User: The target is a terminase, and the starting design is a 74-residue minibinder.

Target: MVPNANARHFLLKAKQRDLIAAAGGIERAASVCSYGKSTVGRWANSDSPELMPLDAIFALEEETGRFDLSEAIASARGRRFAETEVAASDNVSVMASHAEAVVQMGELMTAGALAFADGKLTPAEASQIDKALAGVERSLAEYRKVVASVRGQGGLSLVGGGVA

Starting design: SEEEEKELQEVIEIGAEIQEALIKYPNDPEKLKKKLKKDLKKLDGYEKSPFRDKARRLKRNAKKLIKLAEKKMQ

Structure prediction before any mutation:
Amino acid sequence: MVPNANARHFLLKAKQRDLIAAAGGIERAASVCSYGKSTVGRWANSDSPELMPLDAIFALEEETGRFDLSEAIASARGRRFAETEVAASDNVSVMASHAEAVVQMGELMTAGALAFADGKLTPAEASQIDKALAGVERSLAEYRKVVASVRGQGGLSLVGGGVA
Amino acid sequence: SEEEEKELQEVIEIGAEIQEALIKYPNDPEKLKKKLKKDLKKLDGYEKSPFRDKARRLKRNAKKLIKLAEKKMQ
């Protein structure tokens, strides 16, 4: 459901205030986005009608890692925020995450096969296994994020569809 | 795109074949080497693909395993 114009404005003002607070307050936010303190103060003040300009949104959201304001803008138009960091998953990104897990697991299996071939496990070989383990952990964590996104959007349809 | 999905599926399947070969032939290095050489040749087909970096990593792993198999055949 898309909010009306008054509800949209109040939501955006609230999200601006939250973003400025997340950046460390009016003075720090002003430094980050290169605007004056009084200007940023008006953006944070619920009695002021002023909305921050797009370049300030980009600077502050990048600094804080919080995208609530951009999401509110998209949601007001009935759109979903699509991005590489928290975007909905598409077919290629799901399959690429799976492929990365396959590649990383292969690197672990290879490291193990090499390390165990001589009947001893040296500290150098253990270190190489540990590096491969770290790669697997990272790939699985990323894959789980993508899987969670697919669950949250109600699934995906893949081109190949069938069972081989 | 459909073409990208098909190429990714192919790379995924080749990666699975490499893993399966290592599991299936732990005591048959001649069969392991033969299977992995086939997989290497398939992976050569992806040098111009958007997924060539994944294919190259699979090739590197397959080559290491082929060397291990050759050592076991001595």

How does it sit?

Expert: The structures here are computed rather than measured, so every binding effect is a prediction too. Binder helices 1 and 3 lie along a target helix. On helix 1, E5 hydrogen-bonds to target N91, L8 and I12 cover target M95, and Q19 bonds to the backbone of target V102. On helix 3, K54 and R57 form salt bridges with target E100, while L58, L65 and L68 supply nonpolar contacts. Edits are always in the binder; residues numbered 91 and above are the target's.

User: R57 pairs with E100 and E107 and touches V103. Is the R57G variant worse at binding than the start?

Expert: Yes, it is predicted to be worse, with no reliable placement on the target. Glycine cannot form those salt bridges and probably loosens the helix.

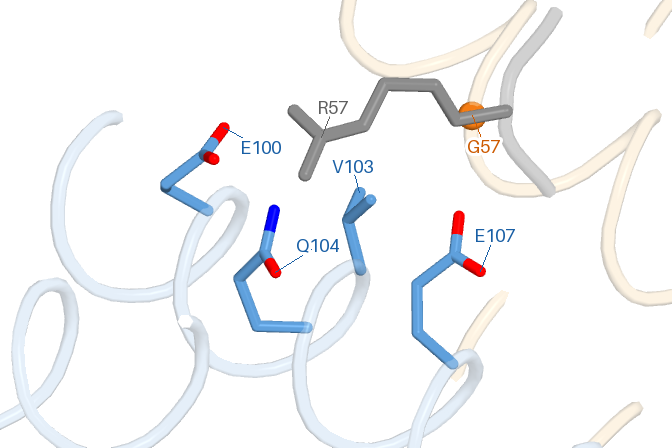
R57G near target E100, V103 and E107, with the old side chain gray, the new residue orange and the target's residues blue. Dashes in these pictures mark polar contacts in a single prediction; a bond that most other predictions lack is treated as absent in the text.

User: V11, in helix 1, has no consistent target contact. Should V11I be considered a gain-of-binding variant?

Expert: Yes, the predicted gain is large, making it the current lead. I11 has no consistent contact either, though L22 now reaches A113, L68 reaches L114, and I12 leaves M95. The contacts don't readily explain so large a gain.

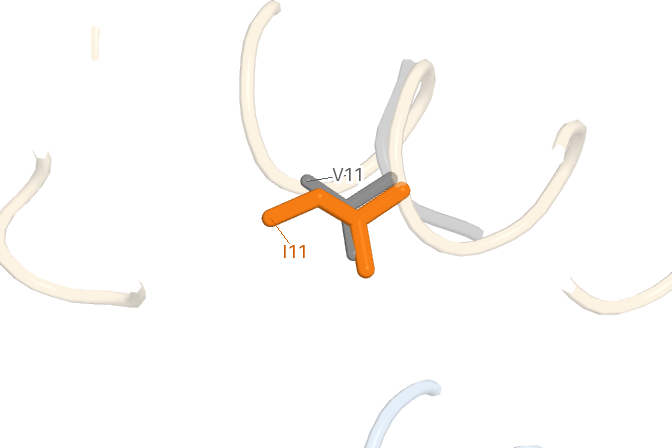
V11I, with no target residue close enough to draw.

User: E5 contacts N91, M95 and V159; I12 touches H98 and A99; N61 touches E107 and T110. Does E5I+I12L+N61H reduce binding?

Expert: Yes, predicted binding falls sharply, and the binder's position becomes uncertain. Losing E5's hydrogen bonds may contribute, but the edits can't be separated.

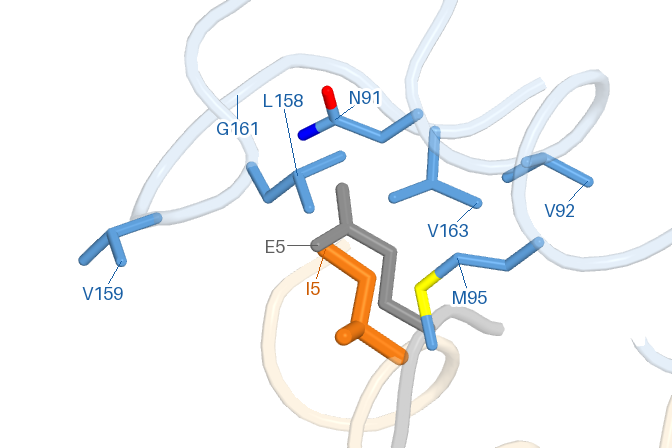
E5I near target N91, M95 and V159.

User: Q9 grazes M95, loop residue P26 has no regular partner, and K54 touches A99 and pairs with E100. Does Q9L+P26E+K54L improve binding?

Expert: No, modelled binding worsens. L9 only brushes the target, E26 stays free, and L54 trades the salt bridge for contact with V103. Which change is responsible is unclear.

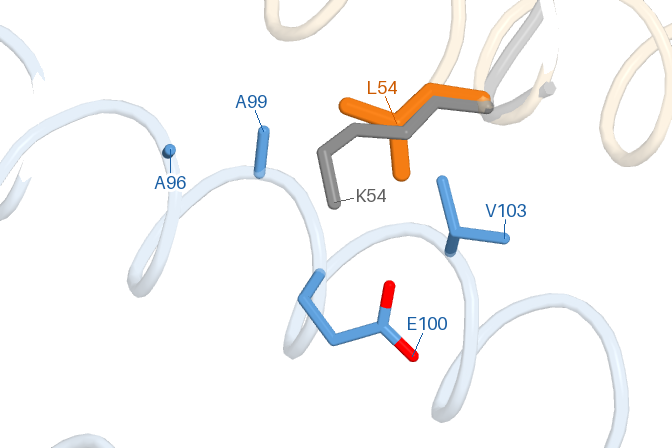
K54L near target A99, E100 and V103.

User: Classify P26Q, at that same free loop position: enhancing, neutral or detrimental?

Expert: Neutral for predicted affinity, so it isn't kept. Q26 also makes no lasting contact, which probably explains why.

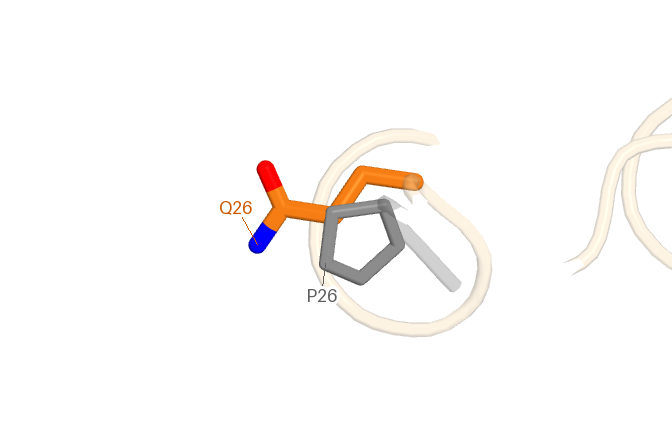
P26Q, with no target residue near enough to show.

User: E2 rests against V159, and L65 against T110. Is E2W+L65K worse at binding than the current lead?

Expert: Yes, it is predicted to be far worse, with no dependable bound arrangement. Burying lysine's charge could be costly, though the bulky tryptophan may also matter.

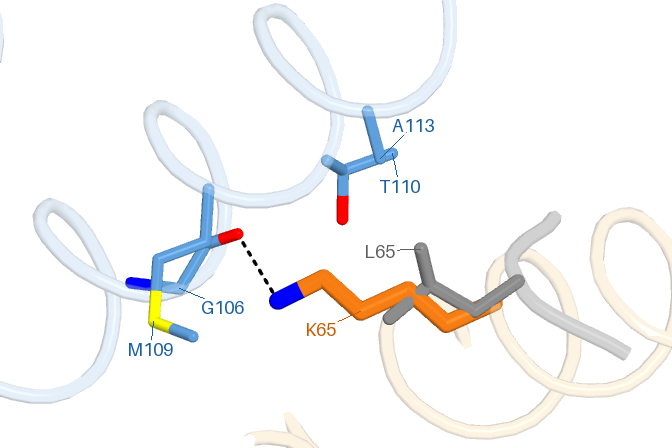
L65K near target M109, T110 and A113.

User: E5 bonds to N91 and V159, Q19 bonds to V102, and L68 covers A113, L114 and A117. Should E5M+Q19M+L68Y count as a gain-of-binding variant?

Expert: No, it loses predicted binding. M5 touches N91, V92, M95 and L158, M19 touches M105, G106 and M109, and Y68 loses A113. The added packing may not repay the lost hydrogen bonds.

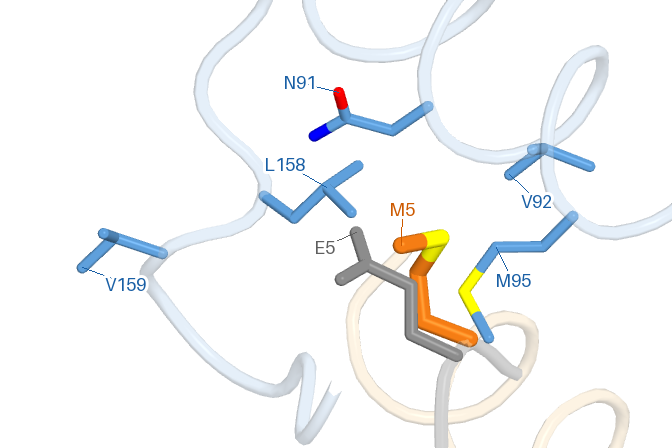
E5M near target N91, V92, M95 and L158.

User: Loop residue F51 skims V92, and L68 covers A113, L114 and A117. Does F51M+L68M reduce binding?

Expert: Yes, computed binding drops. M68 keeps the same partners, while M51 loses V92. Flexible methionines may hold these positions less firmly.

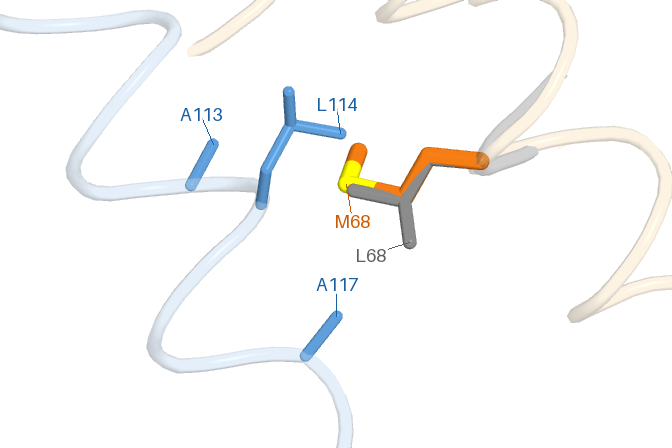
L68M beside target A113, L114 and A117.

User: L8 touches M95 and A96, I23 touches M109, and R57 bridges E100 and E107. Does L8V+I23K+R57Y improve binding?

Expert: No, predicted binding is much worse. V8 loses A96, K23 leaves M109, and Y57 touches V103 and E107 without salt bridges. Q19's backbone bond also disappears. Lost packing and charge pairing probably add up.

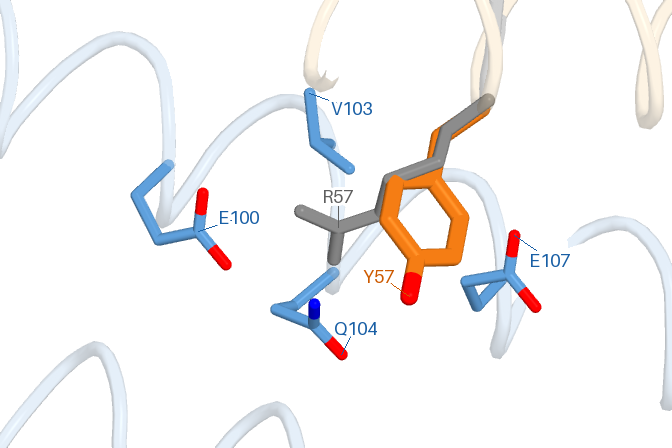
R57Y near target E100, V103 and E107.

User: In helix 1, E3 and E7 lack stable target contacts, and A16 just reaches V102. Is E3Q+E7D+A16L enhancing, neutral or detrimental?

Expert: Enhancing, by prediction, and all three edits join V11I in the current lead. Q3 and D7 stay off the target, while L16 settles against V102. That fuller hydrophobic contact is a plausible cause, though it isn't isolated.

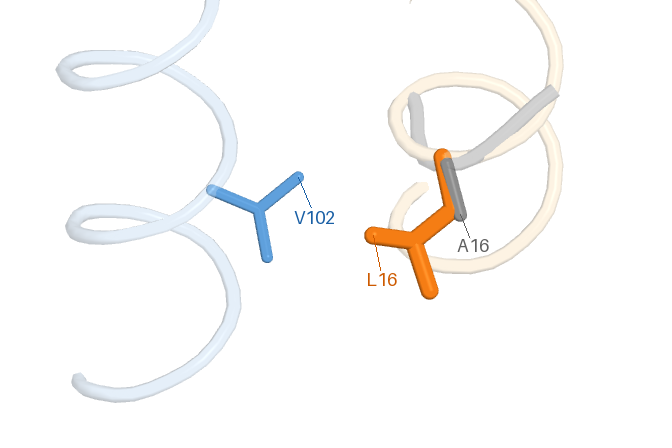
A16L beside target V102.

User: F51 now rests on V92, and L65 on T110. Is F51M+L65P worse at binding than the current lead?

Expert: Yes, it is expected to be far worse. M51 loses V92, P65 scarcely reaches T110, and L16, L22 and K64 lose contacts despite gains at K54 and N61. Proline probably distorts helix 3.

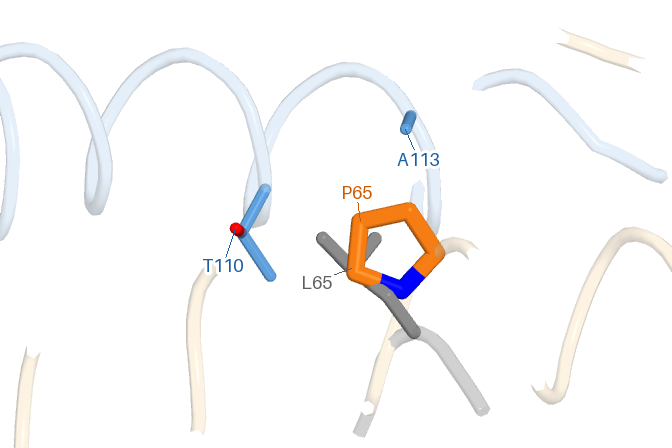
L65P near target T110 and A113.

User: Y46, in helix 2, has no regular target partner, and N61 touches E107 and T110. Should Y46L+N61Q be considered a gain-of-binding variant?

Expert: Yes, it gains predicted binding and becomes the current lead. L46 stays off the target, while Q61 hydrogen-bonds to the V103 backbone and touches G106 and E107. Glutamine's extra reach may help, although Y46L could contribute indirectly.

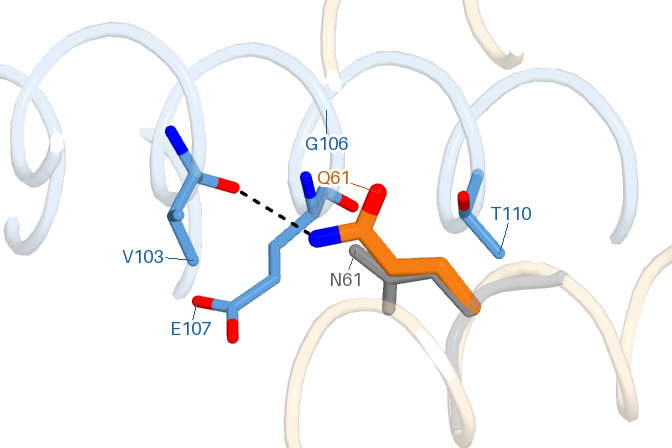
N61Q near target V103, G106, E107 and T110.

User: L65 sits against T110. Does L65M reduce binding?

Expert: No, modelled binding holds, and the current lead stays. M65 touches T110, A113 and L114, while L68 loses A113. An uncharged, helix-friendly side chain seems to suit this spot.

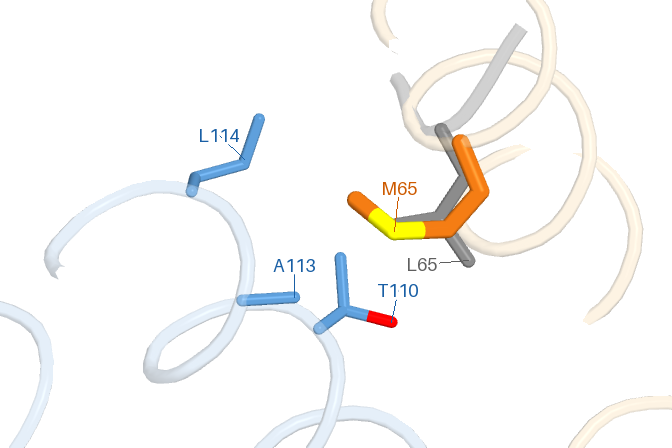
L65M beside target T110, A113 and L114.

User: I11 now brushes A99 and V103, and Q19 bonds to V102 and touches G106 and M109. Does I11S+Q19L improve binding?

Expert: No, it makes predicted binding far worse. S11 loses its light contacts, and L19 touches M105 and M109 but cannot make the hydrogen bond. Both that bond and nonpolar bulk at position 11 may matter.

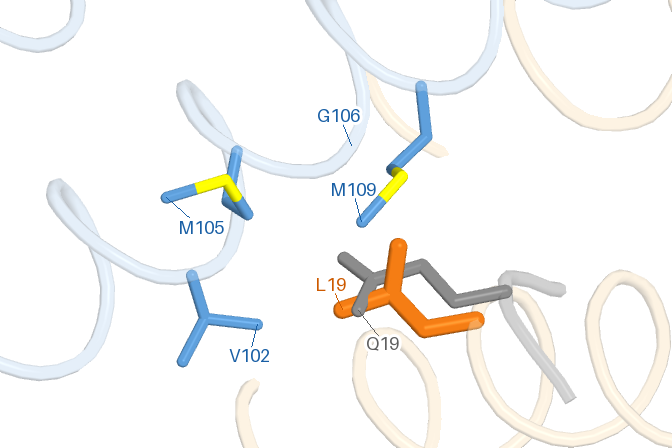
Q19L near target V102, M105 and M109.

User: K64 lies against T110 and L114. How would you classify K64M?

Expert: Neutral in computed affinity, so it isn't adopted. M64 keeps both partners, suggesting that lysine's hydrocarbon stretch matters more here than its charge.

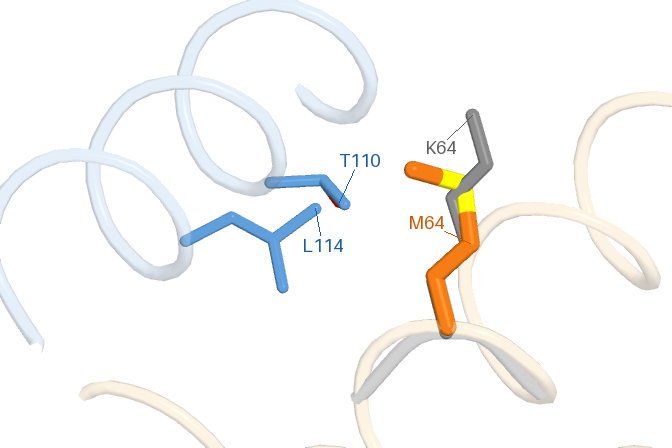
K64M beside target T110 and L114.

User: L22 touches M109 and A113. Is L22F worse at binding than the current lead?

Expert: No, they're predicted to be comparable, and leucine stays. F22 keeps both partners, while E4, I23 and L68 lose contacts. The larger ring apparently adds nothing overall.

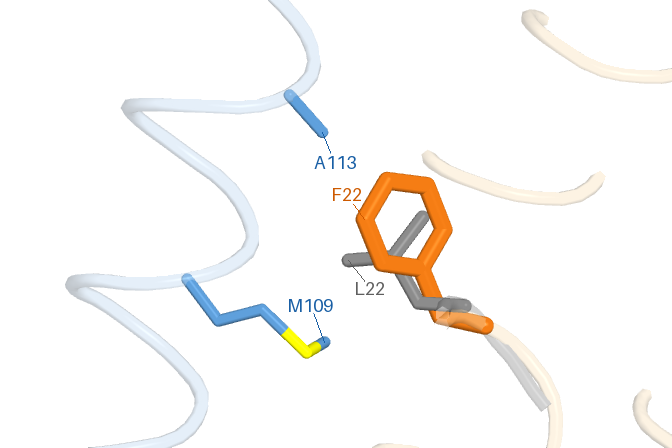
L22F beside target M109 and A113.

User: I11 grazes A99 and V103, while P26 and helix 3's K63 lack consistent contacts. Is I11V+P26E+K63E a gain-of-binding variant?

Expert: No, predicted binding is neutral, and the current lead stands. V11 grazes the same residues, and neither glutamate engages the target. Given V11I's earlier effect, the other substitutions may compensate for reversing it, but the contacts don't show how.

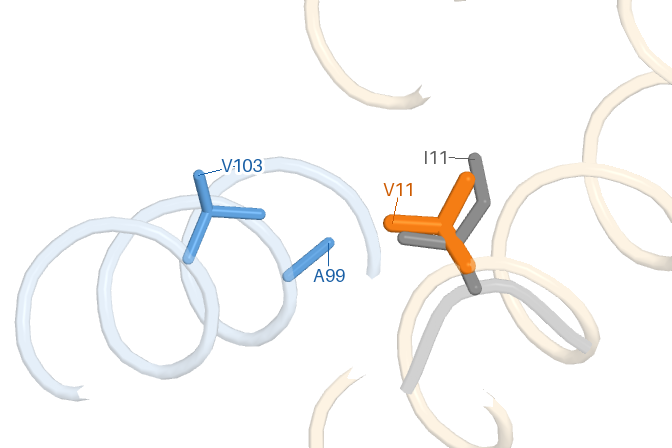
I11V near target A99 and V103.

User: L22 touches M109 and A113, and K54 pairs with E100. Does L22N+K54L reduce binding?

Expert: No, it is expected to hold, and neither edit is kept. N22 retains only M109, and L54 lies against E100 and V103. This salt bridge seems replaceable, so K54L alone may not explain the earlier loss with Q9L+P26E+K54L.

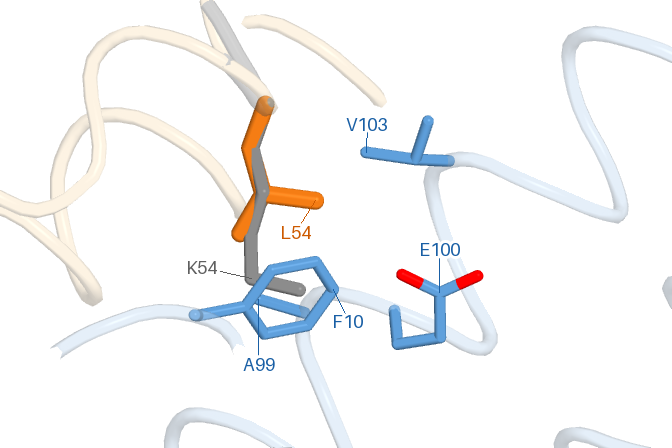
K54L near target F10, A99, E100 and V103, with the old binder laid onto the new pose.

User: Which design is best overall?

Expert: The one carrying E3Q+E7D+V11I+A16L+Y46L+N61Q. It is predicted to bind far better than the start, with a confidently modelled interface.

Final design: SEQEEKDLQEIIEIGLEIQEALIKYPNDPEKLKKKLKKDLKKLDGLEKSPFRDKARRLKRQAKKLIKLAEKKMQ

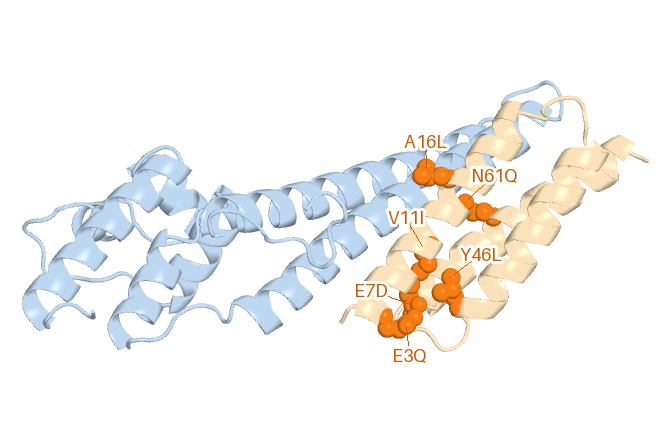
The final complex, with the target pale blue, the binder pale orange and side chains that differ from the start as orange spheres.

User: What does this target want from a binder?

Expert: The predictions favor a nonpolar strip along the target helix from V92 to A117, supplied by binder L8, I12, L16, L22, I23, L58, L65 and L68. They also favor well-placed polar groups: E5 at target N91, R57 between target E100 and E107, and glutamines at 19 and 61 reaching the target backbone. Position 11 appears to prefer a branched nonpolar residue, with isoleucine the safer choice. Positions 22, 26, 54 and 64 tolerate some change, and 65 accepts methionine.

They argue against removing R57, swapping the hydrogen bonds at 5 or 19 for hydrophobic contact, putting lysine or proline at 65, or replacing F51 with methionine. Apart from R57, those warnings rest on combined edits, so each is less certain individually.